# Editing a minibinder against Culicoides CSON005000

The target was the CSON005000 protein from Culicoides, or possibly one domain of it.

Target sequence: MPSGTQGFDYINEVTIGGHKTDIVCHKFKNQTLLIVTQYGKMANVLSVENQVFNGAMTNKQKVYEIKPKLGNVSDETQGAIRYLMNYLQCNNLIISLALKVINKDILIELRDELGKIQCLK

Starting binder: MKIKRVRVKRISDDVVRVTIEFDDGDVETVAVTLEALERFKKDWSSLSKEYGEKVQRLLDNIDEEFEADEDDYVFVFLIFLFKDGSFEPLKN

The two are predicted to dock like this:
């Protein structure tokens, strides 16, 4: 059996807002994968692209295009992803985000946990 | 939006075309080697046995199609990672 990779860059279970939260992150060649779920399974998939135009946009305000790909994706979920992306450095993300509650306190807790993850830097 | 249908068609001895039709009419397709698909299955099985079983369903249904289950989100990751050449076997 040839030697292969042994695992995703990051897999952890943390508590956010009092709920068990599974986090998986992996940096692939052209995409970063992020799964965050408080339901023990995925409930959506979205792609996120940084819309930095060559020579047209400054770094003052990042612009992200969020494309829902699968699942029931609320405006709150898309807003949560935009909030998180302002604190992440990845340009191309495939994300599944399934939180039981979306509010500022929850997003700050999640942001802080994601900030510990090397593959998102 | 939901996955409506999944098709797998053999296009050579070691390559299949995987097509996902969404319920809004969008269609995504990629050609992948059977070897790469087996590696994808192995890697994703490490997250959940169910993800590996979903990918195995593609291998079990070559030259067939099937209606998607509610939990077929792994196929979207498959499509995006293979479509632009992003997939690499997992690292240590």
């Amino acid at each position: 059996m040839p030697s292969g990779t042994q695992g995703f860059d990051y897999i952890n279970e943390v508590t956010i807002g009092g709920h068990k939260t599974d986090i998986v992150c992996h940096k692939f060649k052209n995409q970063t994968l992020l799964i965050v779920t408080q339901y023990g399974k995925m409930a959506n998939v979205l792609s996120v692209e940084n819309q930095v135009f060559n020579g047209a946009m400054t770094n003052k305000q990042k612009v992200y295009e969020i494309k829902p790909k699968l699942g029931n994706v609320s405006d709150e979920t898309q807003g949560a992803i935009r909030y998180l992306m302002n604190y992440l450095q990845c340009n191309n993300l495939i994300i599944s985000l399934a939180l039981k509650v979306i509010n500022k306190d929850i997003l700050i807790e999640l942001r802080d946990e994601l900030g510990k993850i090397q593959c998102l830097k | 939006m939901k996955i409506k249908r999944v098709r797998v068609k053999r296009i050579s001895d070691d390559v299949v075309r995987v097509t996902i039709e969404f319920d809004d009419g969008d269609v995504e397709t990629v050609a992948v080697t059977l070897e790469a698909l087996e590696r994808f299955k192995k890697d994703w099985s490490s997250l959940s046995k169910e993800y590996g079983e979903k990918v195995q369903r593609l291998l079990d249904n070559i030259d067939e199609e099937f209606e998607a289950d509610e939990d077929d989100y792994v196929f979207v990751f498959l499509i995006f990672l293979f479509k632009d050449g992003s997939f690499e076997p997992l690292k240590n």

None of these binders was made or assayed; all structures and binding effects are computed predictions.

## Y73->S/V74->Y/L81->I

Binder Y73 lay against target M42, A43, N44, V45 and L70 and hydrogen-bonded to the A43 backbone. Binder V74 grazed target M42, and binder L81 met target F28. Introducing Y73->S/V74->Y/L81->I gave far looser predicted binding than the starting design, the first incumbent. No reliable complex emerged. Losing tyrosine's broad surface was a plausible cause, though no edit was isolated.

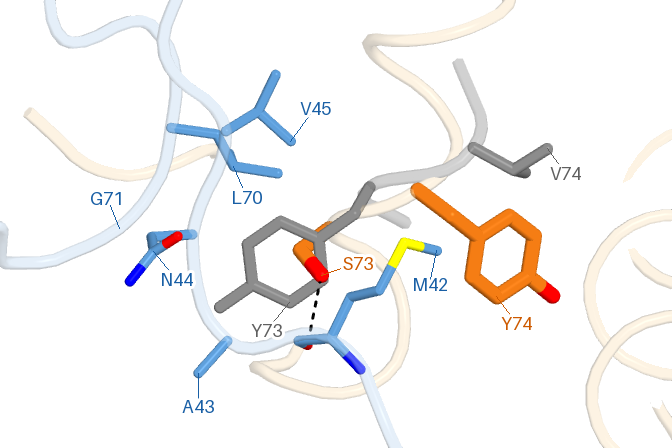
Y73->S/V74->Y near target M42, V45 and L70, with old side chains gray, new ones orange and target residues blue. Only one of the repeated predictions is pictured each time, with dashes for its possible hydrogen bonds; the text counts only contacts that most of the models share.

## V76->N/S86->H/N92->T

Binder V76 rested on target V45 and L70, while binder S86 hydrogen-bonded to the backbone of target K29 and N30. Binder N92 skimmed target G4 to Q6. Together, the edits yielded a much looser predicted binder, with no settled placement. Polar asparagine may have suited its greasy neighbors poorly, or histidine may have crowded the loop.

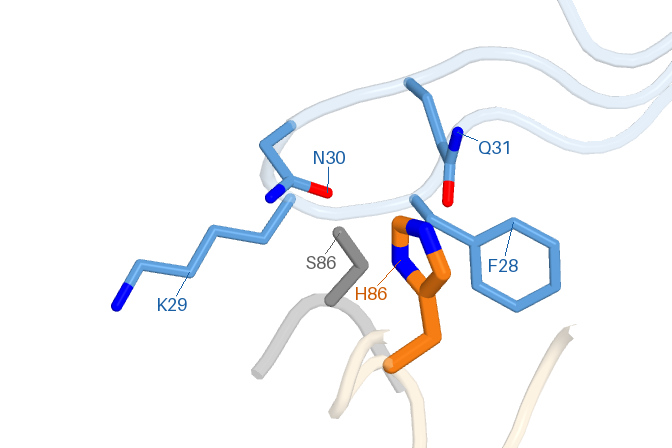
S86->H beside target F28, K29, N30 and Q31.

## I3->V

Binder I3 leaned on target L70. I3->V seemed to diminish predicted affinity. Valine still reached L70, and binder D43 gained contact with target F8. However, binder S86 lost its K29 hydrogen bond and N30 packing, and binder L90 left target H26. Removing one methyl group may have shifted the binder's seating.

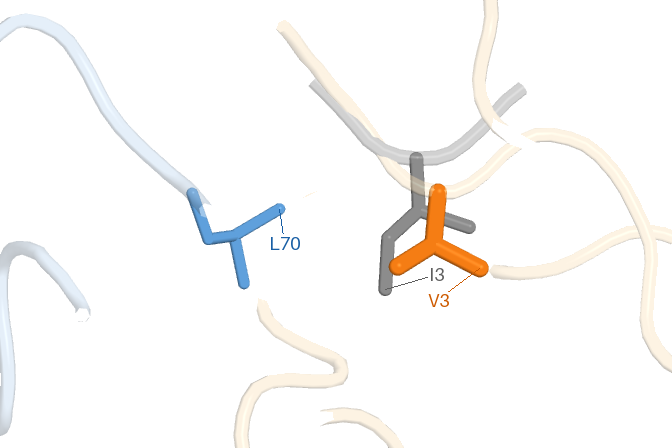
I3->V next to target L70.

## S86->W

Binder S86 nestled against target N30, its backbone paired with that of target K29. Applied alone, S86->W was predicted to be severely detrimental to binding. The variant could not be placed reliably, suggesting that a bulky indole could not replace the small, hydrogen-bonding serine where the two backbones met.

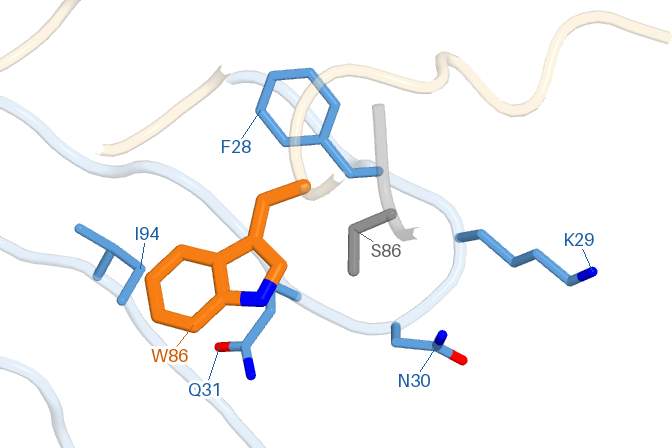
S86->W with target F28 to Q31 and I94.

## S86->E/E88->L/L90->F

This variant changed the same serine, along with binder E88, which brushed target F28 and K29, and binder L90, which covered target T5, G7, F8 and H26. With these edits engineered in, the target was predicted to find it a far looser partner. Its position was unresolved; larger side chains at 86 or 90 may have disrupted the loop's fit.

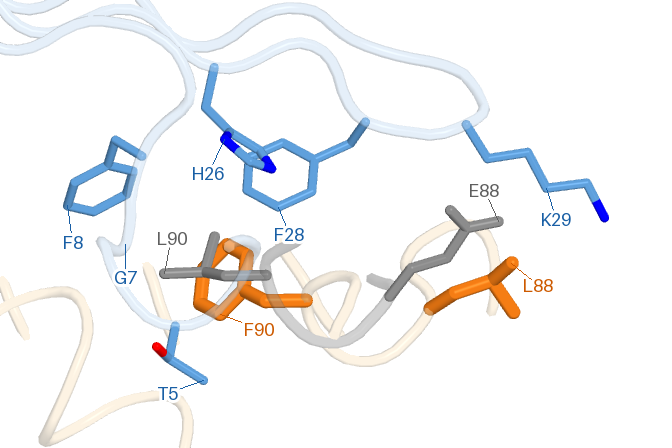
E88->L/L90->F near target F8, H26, F28 and K29.

## K91->R

Binder K91 touched target T5 and made backbone hydrogen bonds with T5 and Q6. Carrying K91->R, the binder was improved in predicted binding and became the incumbent. Arginine only grazed target Q6, G7 and D9, while binder V76 gained contact with target K69. These contacts did not readily explain the improvement.

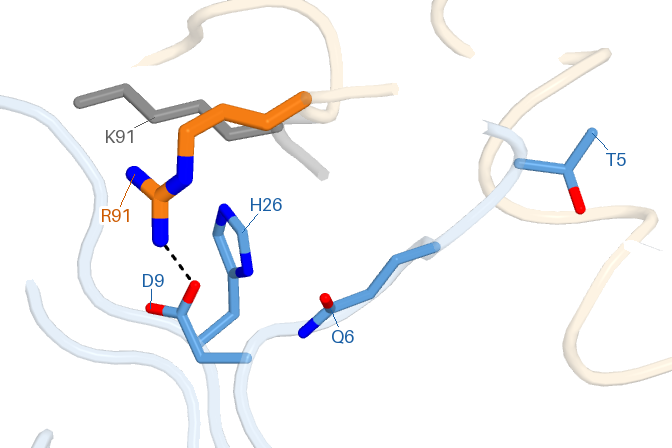
K91->R near target T5, Q6, D9 and H26.

## I3->F/L47->E/F77->H

Binder I3 met target L70, binder L47 sat on target F8, I11 and V24, and binder F77 on target L33, M42, V45 and I94. Introducing the three edits gave much looser predicted binding and no dependable complex. Glutamate and histidine would be costly to strip of water against such hydrophobic patches, a likely contributor.

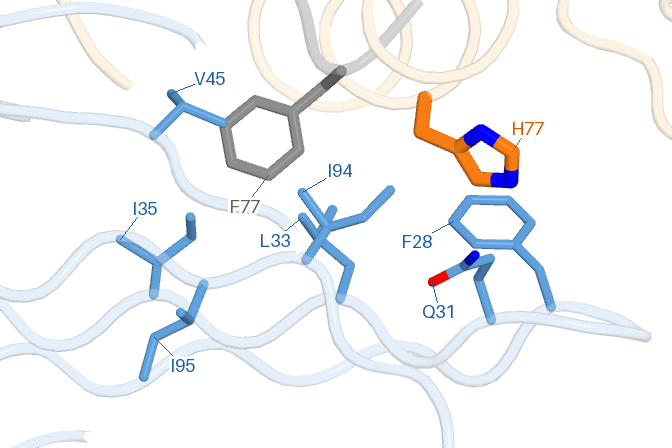
F77->H among target L33, I35, V45 and I94.

## F22->Y/F80->Y/E88->W

In the incumbent, binder F22 brushed target K69, binder F80 contacted target K69 and I94, and binder E88 lay on target K29. The three edits yielded a far looser predicted binder whose placement was uncertain. Each added bulk, but the cause could not be traced.

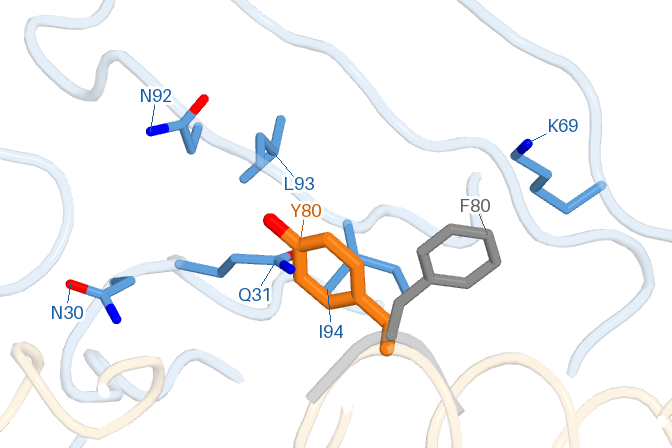
F80->Y, overlaid on the earlier pose, near target Q31, K69 and I94.

## F40->M/F80->I/S86->I

Binder F40 had no consistent target contact. Binder F80 touched target S47's neighbors K69 and I94, and binder S86 adjoined target K29 to Q31. F40->M/F80->I/S86->I seemed to diminish predicted affinity sharply, leaving no credible complex. Enlarging S86 was again a suspect, though the other edits could have contributed.

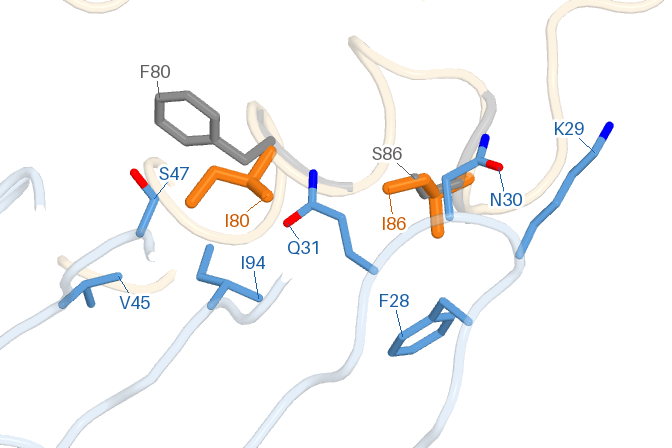
F80->I/S86->I, overlaid on the earlier pose, near target K29, N30, V45 and I94.

## S46->A/Y51->H/L90->I

Binder S46 skimmed target F8, binder Y51 rested on target M42, and binder L90 on target G7, F8 and H26. Applied together, the edits were predicted to be highly detrimental. No stable placement was found. Isoleucine branches closer to the backbone than leucine and may have fitted its patch poorly, but it was not tried alone.

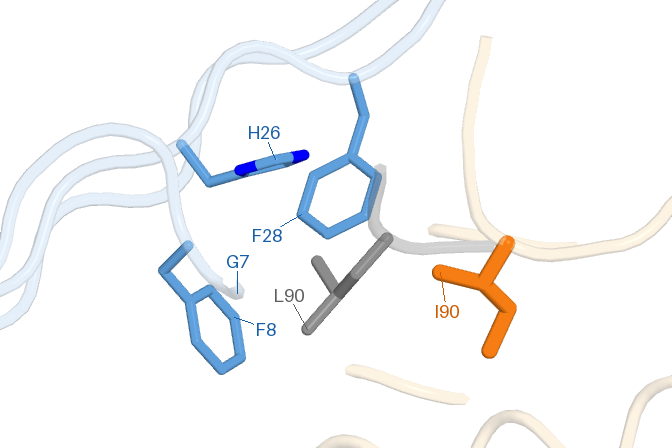
L90->I, overlaid on the earlier pose, beside target G7, F8, H26 and F28.

## W44->F

Binder W44 spanned target F8, L33 and I35. With W44->F engineered in, the target was predicted to find the binder a much looser partner. Phenylalanine kept F8 and L33 but lost I35, which binder F77 picked up. Binder S86 and E88 also lost packing against target N30 and K29, respectively. In this background, the smaller ring may have unsettled the wider interface.

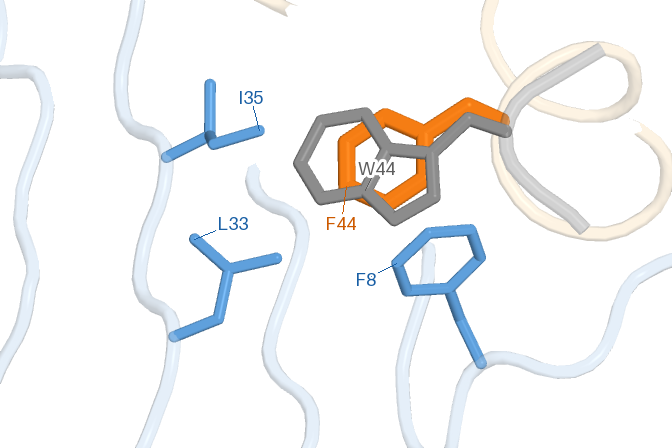
W44->F facing target F8, L33 and I35.

## F77->Y/F87->Y/R91->K

Binder F77 lay among target L33, M42, V45 and I94, binder F87 met target F28, and binder R91 grazed target Q6, G7 and D9. Carrying these edits, which restored the original lysine, the variant was improved in predicted binding and became the incumbent.

Both tyrosines kept their predecessors' partners. Binder F80 gained target S47, binder L81 gained target I94, and binder D84 hydrogen-bonded to target Q31. Meanwhile, binder W44 left target F8 and binder E88 left target K29. A better overall seating may have been responsible, but no single edit could be credited.

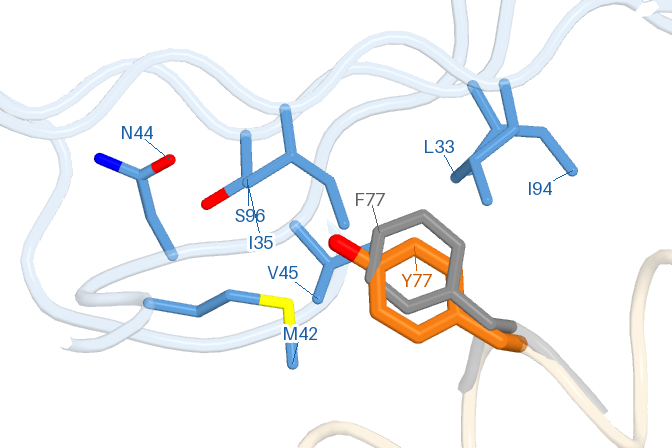
F77->Y among target L33, M42, V45, I94 and S96.

## M1->L/W44->Y/E70->D

Binder M1 lay along target K69 and made a backbone hydrogen bond with target G71. Binder W44 now rested only on target L33, and binder E70 brushed target L70. Introducing these edits gave far looser predicted binding, without a trustworthy complex. A hydroxyl at 44 may have been unwelcome on that nonpolar surface.

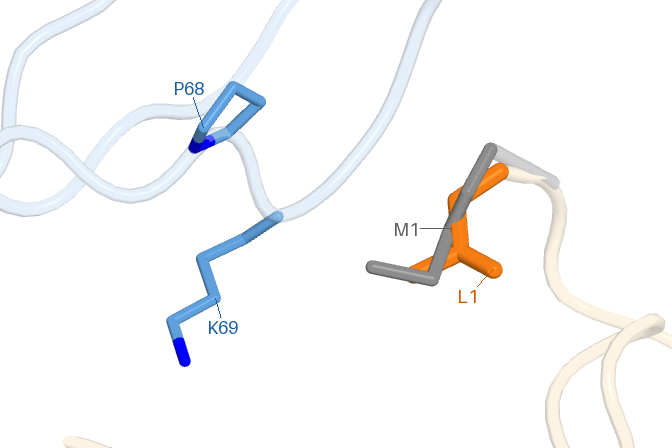
M1->L beside target P68 and K69.

## W44->M/D84->Q/S86->Y

Binder W44 touched target L33, binder D84 hydrogen-bonded to target N30 and Q31, and binder S86 paired with the target K29 backbone. The edits yielded a much looser predicted binder that could not be positioned reliably. Lengthening both loop residues may have broken their short-range hydrogen bonds.

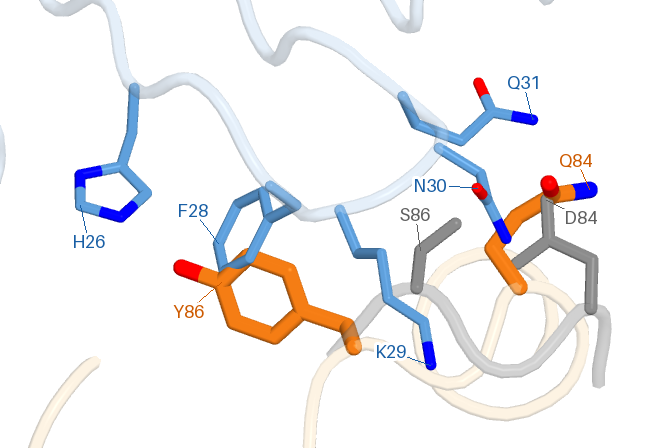
D84->Q/S86->Y, overlaid on the earlier pose, near target F28 to Q31.

## W44->F/Y51->L/F80->E

Binder W44 contacted target L33, binder Y51 target M42, and binder F80 target S47, K69 and I94. W44->F/Y51->L/F80->E seemed to enhance predicted affinity, and the variant became the incumbent.

Binder F44 reached target F8 and L33, while L51 made no lasting contact. Binder E80 kept target K69 and I94, adding a salt bridge to K69 and a backbone hydrogen bond to target Q31. Binder Y77 gained target I35 and hydrogen-bonded to target S96, although binder K83 came near the like-charged K69. The new polar pairings plausibly helped, but the credit belonged to the combination. W44->F had been harmful alone in an earlier incumbent, so its effect apparently depended on context.

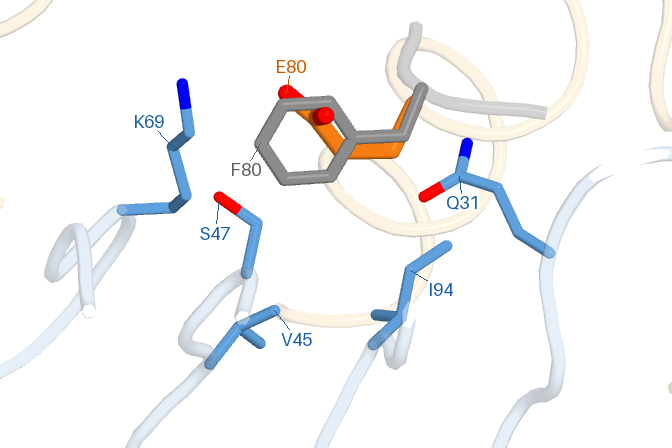
F80->E near target Q31, S47, K69 and I94.

## F44->Y/D72->T/L81->M

Binder F44 lay on target F8 and L33, binder D72 skimmed target L70, and binder L81 bridged target F28 and I94. Applied to the incumbent, these edits were predicted to be strongly detrimental, and no clear complex formed. Tyrosine at 44 was again a suspect, as was flexible methionine at 81.

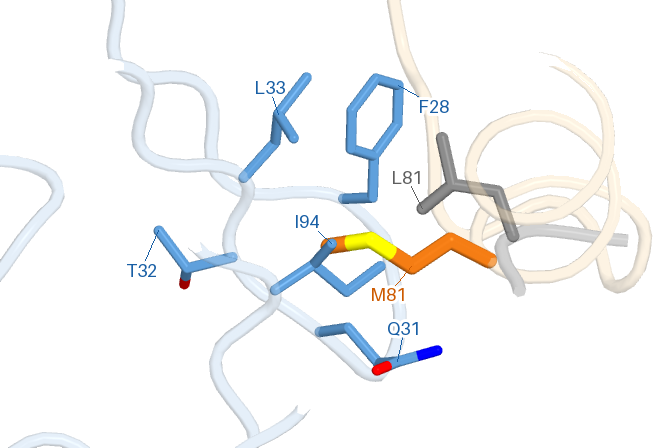
L81->M, overlaid on the earlier pose, near target F28, L33 and I94.

## What the target wants from a binder

The best design differed from the start by W44->F/Y51->L/F77->Y/F80->E/F87->Y. It was predicted to bind far better, with a confidently modelled interface.

Final binder: MKIKRVRVKRISDDVVRVTIEFDDGDVETVAVTLEALERFKKDFSSLSKELGEKVQRLLDNIDEEFEADEDDYVFVYLIELFKDGSYEPLKN

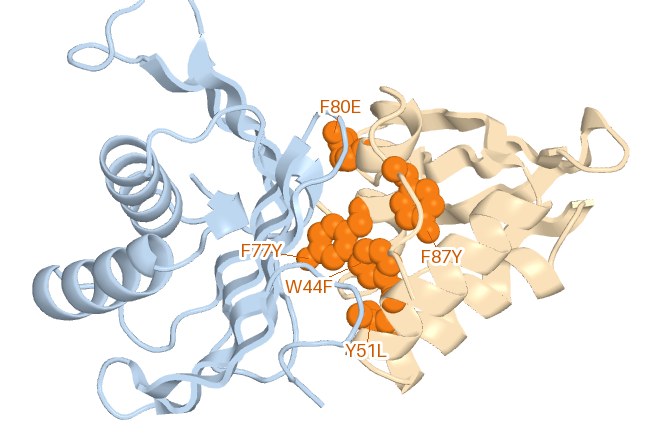
The final complex, with the target pale blue, the binder pale orange and side chains that differ from the start as orange spheres.

The predictions favored a hydrophobic center, with binder F44 and L47 over target F8, I11, V24 and L33, and binder Y77 against target L33, I35, V45 and I94, its hydroxyl within reach of S96. Around it, binder I3 and V76 covered target L70, binder Y73 met target M42, and binder L81, Y87 and L90 gathered on target F28. At the rim, they favored acidic binder E80 opposite target K69, and short, polar binder D84 and S86 along target K29 to Q31.

The clearest things to avoid were bulk at binder position 86, where every replacement accompanied a large predicted loss, and trimming I3. Polar replacements at 47 and 76, histidine at 77 and tyrosine at 44 also looked unfavorable, though only in combinations. Phenylalanine at 44 was favored only alongside the final design's other edits.